Reading a nanobody interface on a cupin domain protein

The target is an (S)-ureidoglycine aminohydrolase cupin domain-containing protein from Candidatus Methylacidithermus pantelleriae, possibly just one domain of it: MYLRPREREKALKREVHLGFFFPPKEKSRYGIPMSKGVAMKIQVQSHPPKEKLEALQVDQWPIWTKEPSRFPWHYDSSETCYILEGEALVTPLGANESVRIREGDLVHFPAGLSCHWEVVRPIRKRYRLGASPAQEP

The starting binder is a nanobody: QVQLVESGGGLVQAGGSLRLSCVVSGSTLSKYFAGWYRQAPGKQRELVAAISRRGTPNYVDSVKGRFTISKDNAKKTVYLQMNSLKPEDTADYFCNLGGDRHPSGNVWGQGTQVTVSS

Computed backbone of the complex, before any changes:
């Protein structure tokens, strides 16, 4: 999710206004996501800028396809994928809600995640198995 | 072609135990992580336990401490040890495999029924 730089407008002042709120406790976390709990989250960026897809070289990633089906999945290493067609609901083990992914989404699955996949419409995605978590800055 | 056969279900009193087995044929088990799902009448099939390729288990809260998933790669078998069974554990239990980056087809077994009476 890399925008153009225009200085990203240090103008992060929005954070200042957004004061609606705070994660529970340990304010010291930030602004910043919790390093562990957040590291287990599925991250979705809908319709990322074309420049980002080009920088990641998504067109060189292998393709995976799957018909409507339900199956377990575990990510021994992280995976980043870009959904070319279709739709799936991915539910982390123990979670109450699914994460919907569909055409135009760039998705990151953290290493260590166990989940349930439900492919709702035949899916086609480009995927790349993750480097170390440290590459996500 | 990969095939799965579940067994070990049956009728058991509340507080009892059952051990489910899922025998995998047509491939090595070590390529896959595995999950046990259950489906009660009128409900959607839900994942209740999973085990990674390296053997790391994960569970939903409602079965933690009571159920243990394990696997034996040499015997190509995935197990679910279910202890302290409750009537709400009554369901059809299914194993499934995932983890192949290019999985072919749907890899589900036929299931095994567990009925827990009060």
């Amino acid at each position: 999710m890399y925008l153009r730089p225009r200085e990203r407008e240090k103008a992060l002042k929005r954070e200042v206004h957004l004061g609606f709120f705070f994660p529970p406790k340990e304010k010291s976390r930030y602004g910043i996501p919790m390093s562990k709990g957040v590291a287990m989250k599925i991250q979705v960026q809908s319709h990322p800028p074309k420049e980002k897809l080009e920088a990641l070289q998504v067109d060189q990633w292998p393709i995976w396809t799957k018909e409507p089906s339900r199956f377990p999945w575990h990510y021994d290493s992280s995976e980043t994928c870009y959904i070319l067609e279709g739709e799936a609901l991915v539910t982390p083990l123990g979670a109450n809600e699914s994460v919907r992914i569909r055409e135009g989404d760039l998705v990151h699955f953290p290493a260590g995640l166990s989940c349930h996949w439900e492919v709702v419409r035949p899916i086609r995605k480009r995927y790349r198995l993750g480097a170390s978590p440290a590459q996500e800055p | 072609q990969v095939q799965l056969v579940e067994s070990g279900g049956g009728l058991v009193q509340a507080g009892g135990s059952l051990r489910l087995s899922c025998v995998v044929s047509g491939s090595t088990l070590s390529k896959y992580f595995a999950g046990w799902y259950r489906q009660a009448p009128g409900k959607q099939r839900e994942l209740v336990a999973a085990i990674s390729r390296r053997g790391t288990p994960n569970y939903v809260d409602s079965v933690k401490g009571r159920f243990t998933i394990s696997k034996d790669n040499a015997k190509k078998t995935v197990y679910l040890q279910m202890n302290s069974l409750k009537p709400e554990d009554t369901a059809d239990y299914f194993c499934n495999l995932g983890g192949d980056r290019h999985p072919s087809g749907n890899v589900w077994g036929q299931g095994t029924q567990v009925t827990v009476s009060s």

The site centers on the target's Arg70 to His74 and Ser114 to His116, in strands, with Asp76 and Leu93 in loops. All structures and outcomes here are computed, not measured. Numbering is sequential along each chain, not by an antibody scheme. Every change is to the binder, and the baseline is the best design so far.

The binder's Arg53, in CDR2, forms a salt bridge with target Asp76. If we make Arg53Ser, do we lose affinity? Prediction: yes, affinity falls. No reliable pose emerges, perhaps because serine has neither arginine's reach nor its charge.

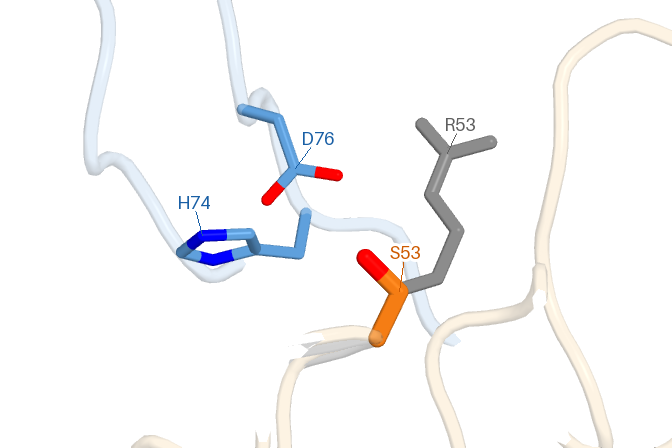
Arg53Ser near target His74 and Asp76, with the old side chain gray, the new one orange and target residues blue. Throughout, dashed lines are the polar contacts of just the one model drawn; only those that persist from model to model count as bonds in the text.

Besides that bridge, binder Asn58 in CDR2 touches target Leu93 and hydrogen-bonds to Ser114, while Arg101 in CDR3 grazes target Trp64 and Trp73. Is Arg53Gly/Asn58Gly/Arg101Asn a stronger binder than the baseline? Prediction: no, weaker. Its placement is uncertain; the glycines remove polar anchors, though no single change can be blamed.

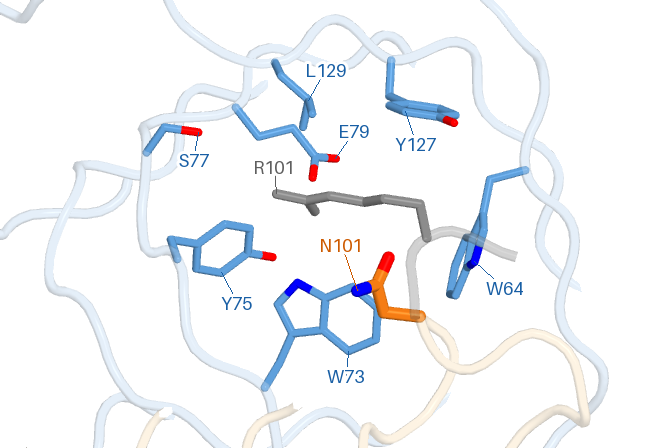
Arg101Asn, with target residues including Trp64 and Trp73.

Binder Phe33, in CDR1, rests against target Pro72, Trp73 and His74, and Leu97 in CDR3 brushes Phe71 and Pro72. Would you say Phe33Arg/Leu97Phe/Arg101Tyr binds less or more avidly? Prediction: less avidly, with no dependable pose. Placing a charge against those rings is one possible cause.

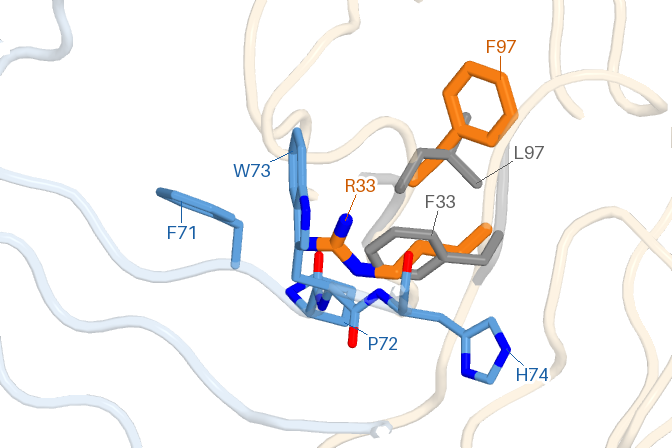
Phe33Arg and Leu97Phe beside target Phe71 through His74.

Is Asn58Leu, at the binder's contact with target Leu93 and Ser114, expected to increase affinity? Prediction: no, a decrease is expected. The pose becomes doubtful. Leucine might suit Leu93, but its side chain cannot hydrogen-bond to Ser114.

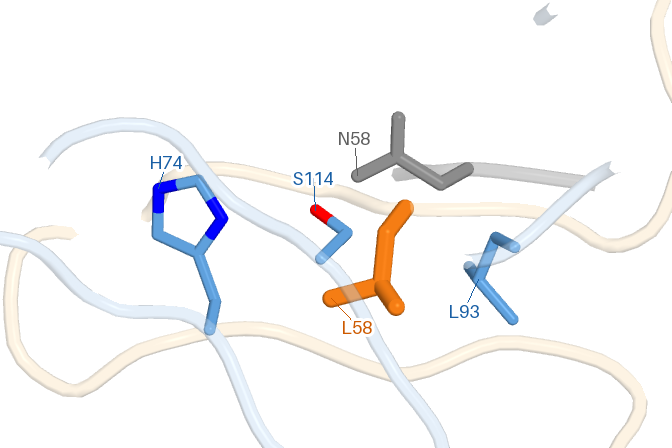
Asn58Leu with target His74, Leu93 and Ser114.

Binder Ser52, in CDR2, lies against target His74. Does Ser52Asp cost us affinity? Prediction: yes, it does. The design finds no convincing placement, possibly because aspartate brings bulk and negative charge near target Asp76.

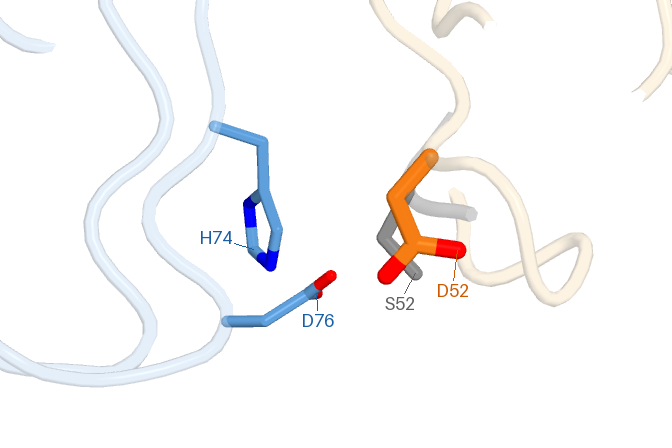
Ser52Asp near target His74 and Asp76.

Is Ser52Pro/Arg53Tyr, altering the contacts with target His74 and Asp76 together, stronger than the baseline? Prediction: no, weaker, and without a trustworthy pose. Tyrosine cannot form the salt bridge, and proline may distort the loop.

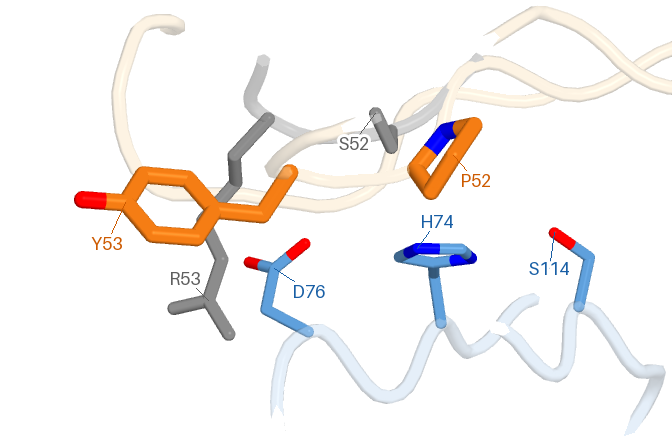
Ser52Pro/Arg53Tyr with target His74, Asp76 and Ser114.

Binder His102, in CDR3, has no lasting target contact; Phe33 covers target Pro72 to His74, and Asn58 bonds to Ser114. Can you tell whether Phe33Ile/Asn58Ser/His102Gly binds less or more avidly? Prediction: far more avidly, and it becomes the baseline.

The pose shifts. Ile33 covers the same patch, Ser58 keeps the Ser114 bond, and Gly102 skims target Lys66 and Glu67. Binder Leu47 now meets Cys115, Asn96 bonds to the Arg70 backbone, and the Gly99 backbone bonds to Lys66, while Tyr37 loses its bond to the Phe71 backbone. Smaller residues may let the binder settle better, but the credit belongs to the set.

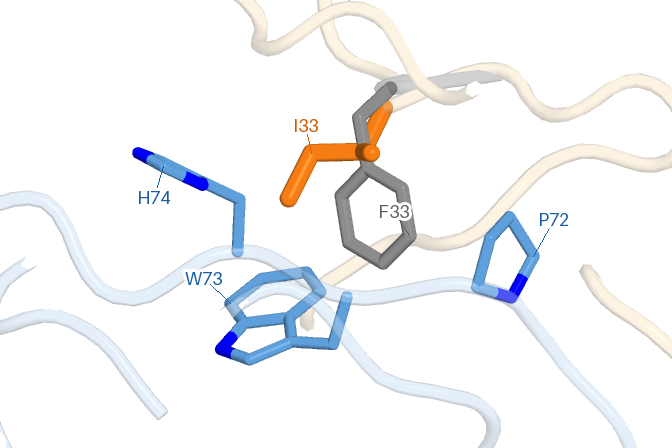
Phe33Ile against target Pro72, Trp73 and His74.

Binder Pro103, in CDR3, only brushes target Glu67. Should Pro103Asp increase affinity? Prediction: yes, an increase is expected, and we carry it forward. Asp103 makes no consistent target contact, so contacts do not explain the gain.

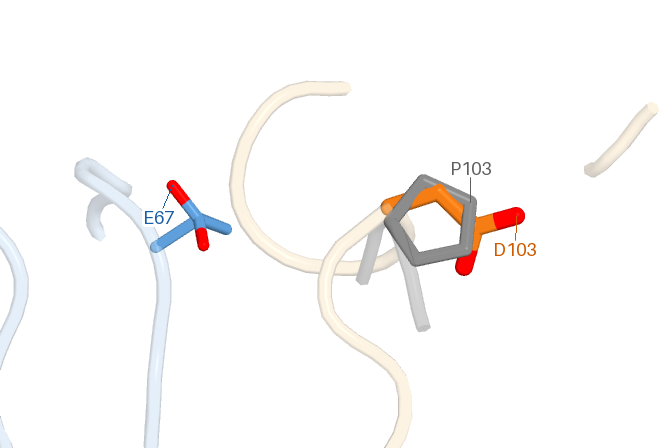
Pro103Asp near target Glu67.

Ile33 sits on target Pro72 to His74, and Arg101 now grazes Lys66. If we make Ile33Phe/Arg101Thr, do we lose affinity? Prediction: yes, it falls sharply. The Thr101 backbone bonds to Lys66, but Phe33 misses Pro72, and binder Arg54 loses a salt bridge it had with Asp76. The ring may be too large for this pose, though it is not tested alone.

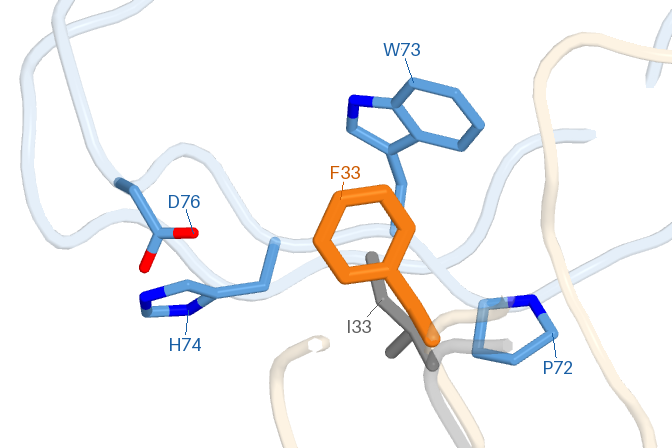
Ile33Phe with target Pro72, Trp73, His74 and Asp76.

Ser58 hydrogen-bonds to target Ser114. Is Ser58Ala a stronger binder than the baseline? Prediction: no, weaker. The pose moves, and alanine only skims Leu93 and Ser114. Since just a hydroxyl is removed, its hydrogen bond probably matters.

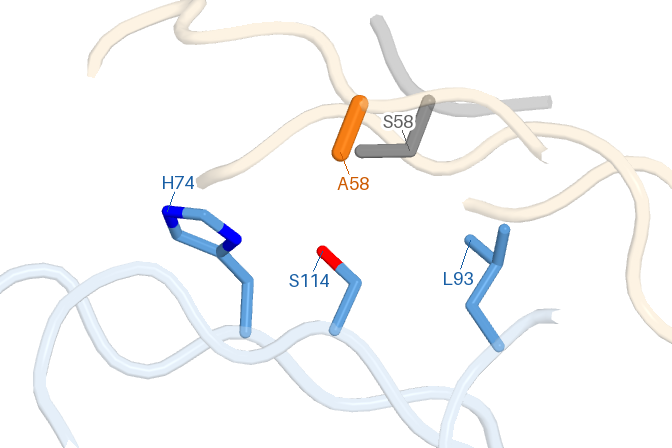
Ser58Ala with target His74, Leu93 and Ser114.

Ser52 touches target His74, Ser58 bonds to Ser114, and Ser104 in CDR3 lightly meets Lys66. Does Ser52Gly/Ser58Ile/Ser104Asn bind less or more avidly? Prediction: much less avidly. No pose is credible. Losing the hydroxyl at 58 plausibly contributes, as may the other changes.

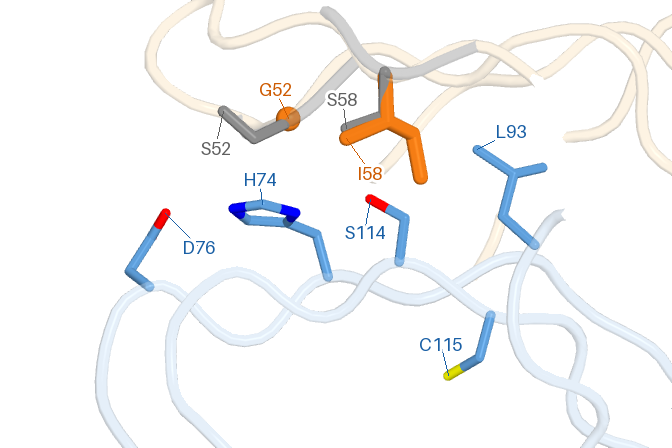
Ser52Gly and Ser58Ile near target His74, Leu93 and Ser114.

In this baseline Arg53 only grazes target Trp73, while Ser58 holds Ser114. Is Arg53Ile/Ser58Gln expected to increase affinity? Prediction: no, a large decrease is expected, and the placement is unresolved. Glutamine can hydrogen-bond but may be too long, and Arg53 may matter more than its light contact suggests.

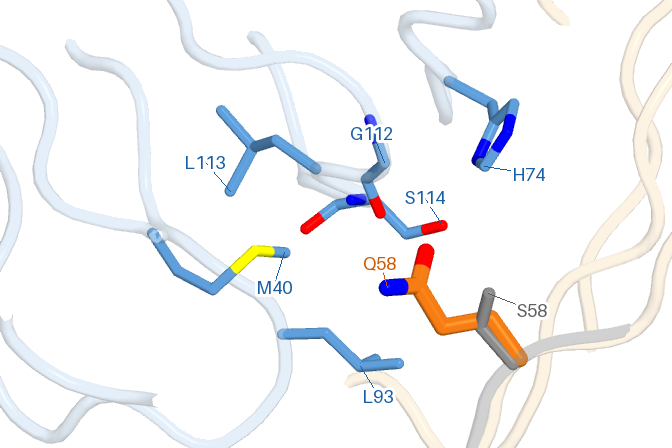
Ser58Gln with target residues including His74, Leu93 and Ser114.

Gly102 skims target Lys66, and Ser58 bonds to Ser114. If we restore the starting residues with Ser58Asn/Gly102His, do we lose affinity? Prediction: yes, a great deal. Asn58 bonds to both His74 and Ser114, but His102 has no stable contact. The binder's Arg54 loses its bridge to Asp76, and Asn106 its bond to the Pro68 backbone. A local gain apparently cannot offset a poorer overall fit.

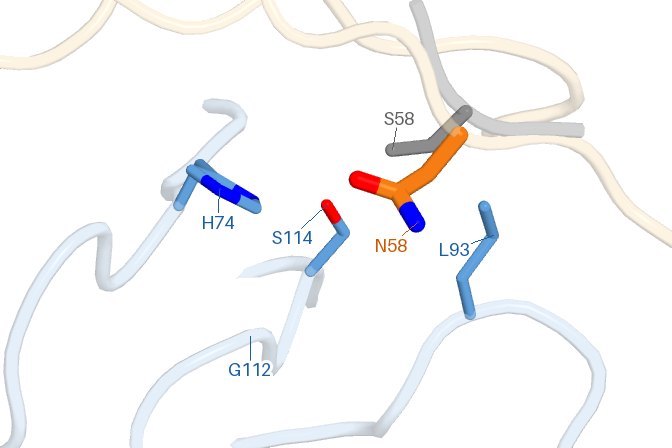
Ser58Asn with target His74, Leu93, Gly112 and Ser114.

Binder Gly35, in CDR1, just reaches target Pro72. Is Gly35Leu stronger than the baseline? Prediction: no, far weaker. It has no well-defined pose, suggesting there is no room for leucine beside Pro72.

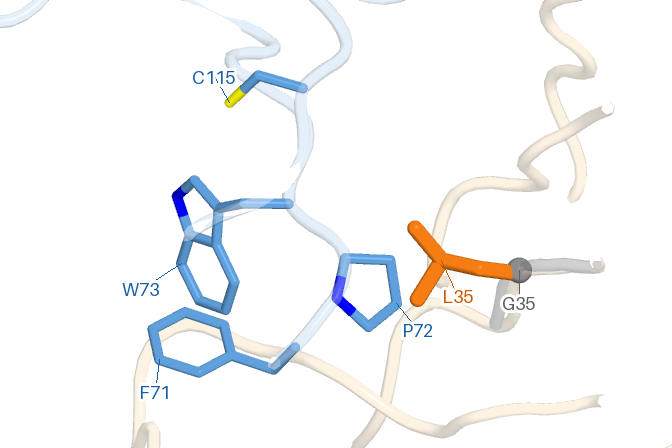
Gly35Leu near target Phe71, Pro72, Trp73 and Cys115.

Ile33 lies on target Pro72 to His74, and Arg101 brushes Lys66. Would you expect Ile33Val/Arg101Ser to bind less or more avidly? Prediction: more avidly, so both changes stay. Val33 keeps the same partners, and Ser101 lightly touches target Met1 and Lys66. Valine may fit more snugly, or removing a positive charge near Lys66 may help; the two cannot be separated.

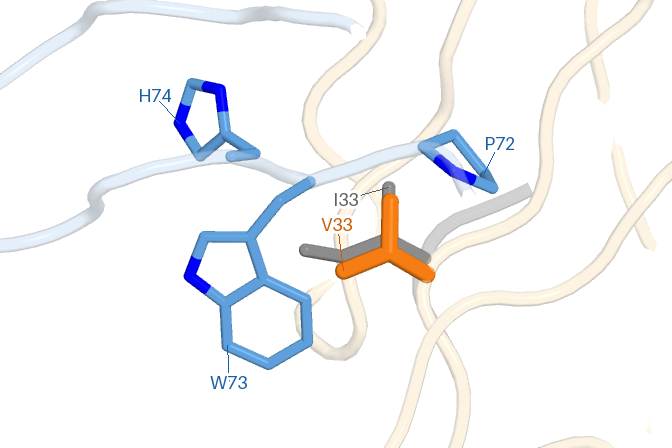
Ile33Val against target Pro72, Trp73 and His74.

That design is the best overall, with a confidently modelled interface and far better predicted binding than the start. It carries Phe33Val/Asn58Ser/Arg101Ser/His102Gly/Pro103Asp: QVQLVESGGGLVQAGGSLRLSCVVSGSTLSKYVAGWYRQAPGKQRELVAAISRRGTPSYVDSVKGRFTISKDNAKKTVYLQMNSLKPEDTADYFCNLGGDSGDSGNVWGQGTQVTVSS

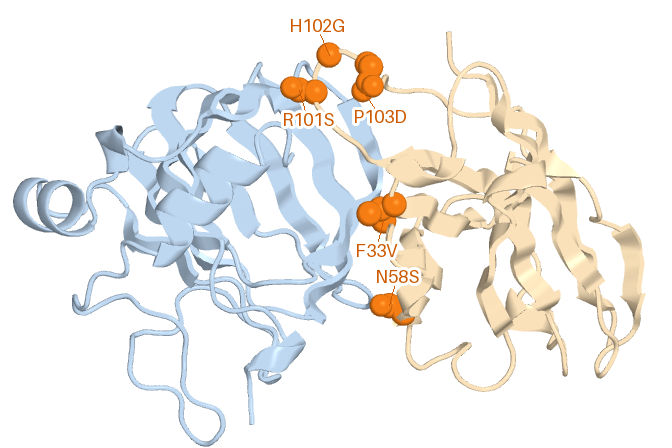
The final complex, target pale blue and binder pale orange, with side chains that differ from the start as orange spheres.

For this target, the predictions favor a compact, branched nonpolar residue at binder position 33 against Pro72 to His74, glycine at 35, serine at 52 against His74, and serine at 58 to bond with Ser114. They also favor keeping Arg53, which ends up against target Tyr2 and Trp73 while Arg54 meets Asp76. The framework's Tyr37, Leu47 and Val60, never varied, cover target Pro72, Leu93 and His116.

In CDR3, the favored design has serine, glycine and aspartate at 101 to 103, while Asn96, Asp100, Ser104 and Asn106 supply hydrogen bonds to target Lys66 and the backbones of Arg70 and Tyr2. The predictions argue against bulk at 35, aspartate at 52, nonpolar residues at 58 and, less certainly, large side chains at 33.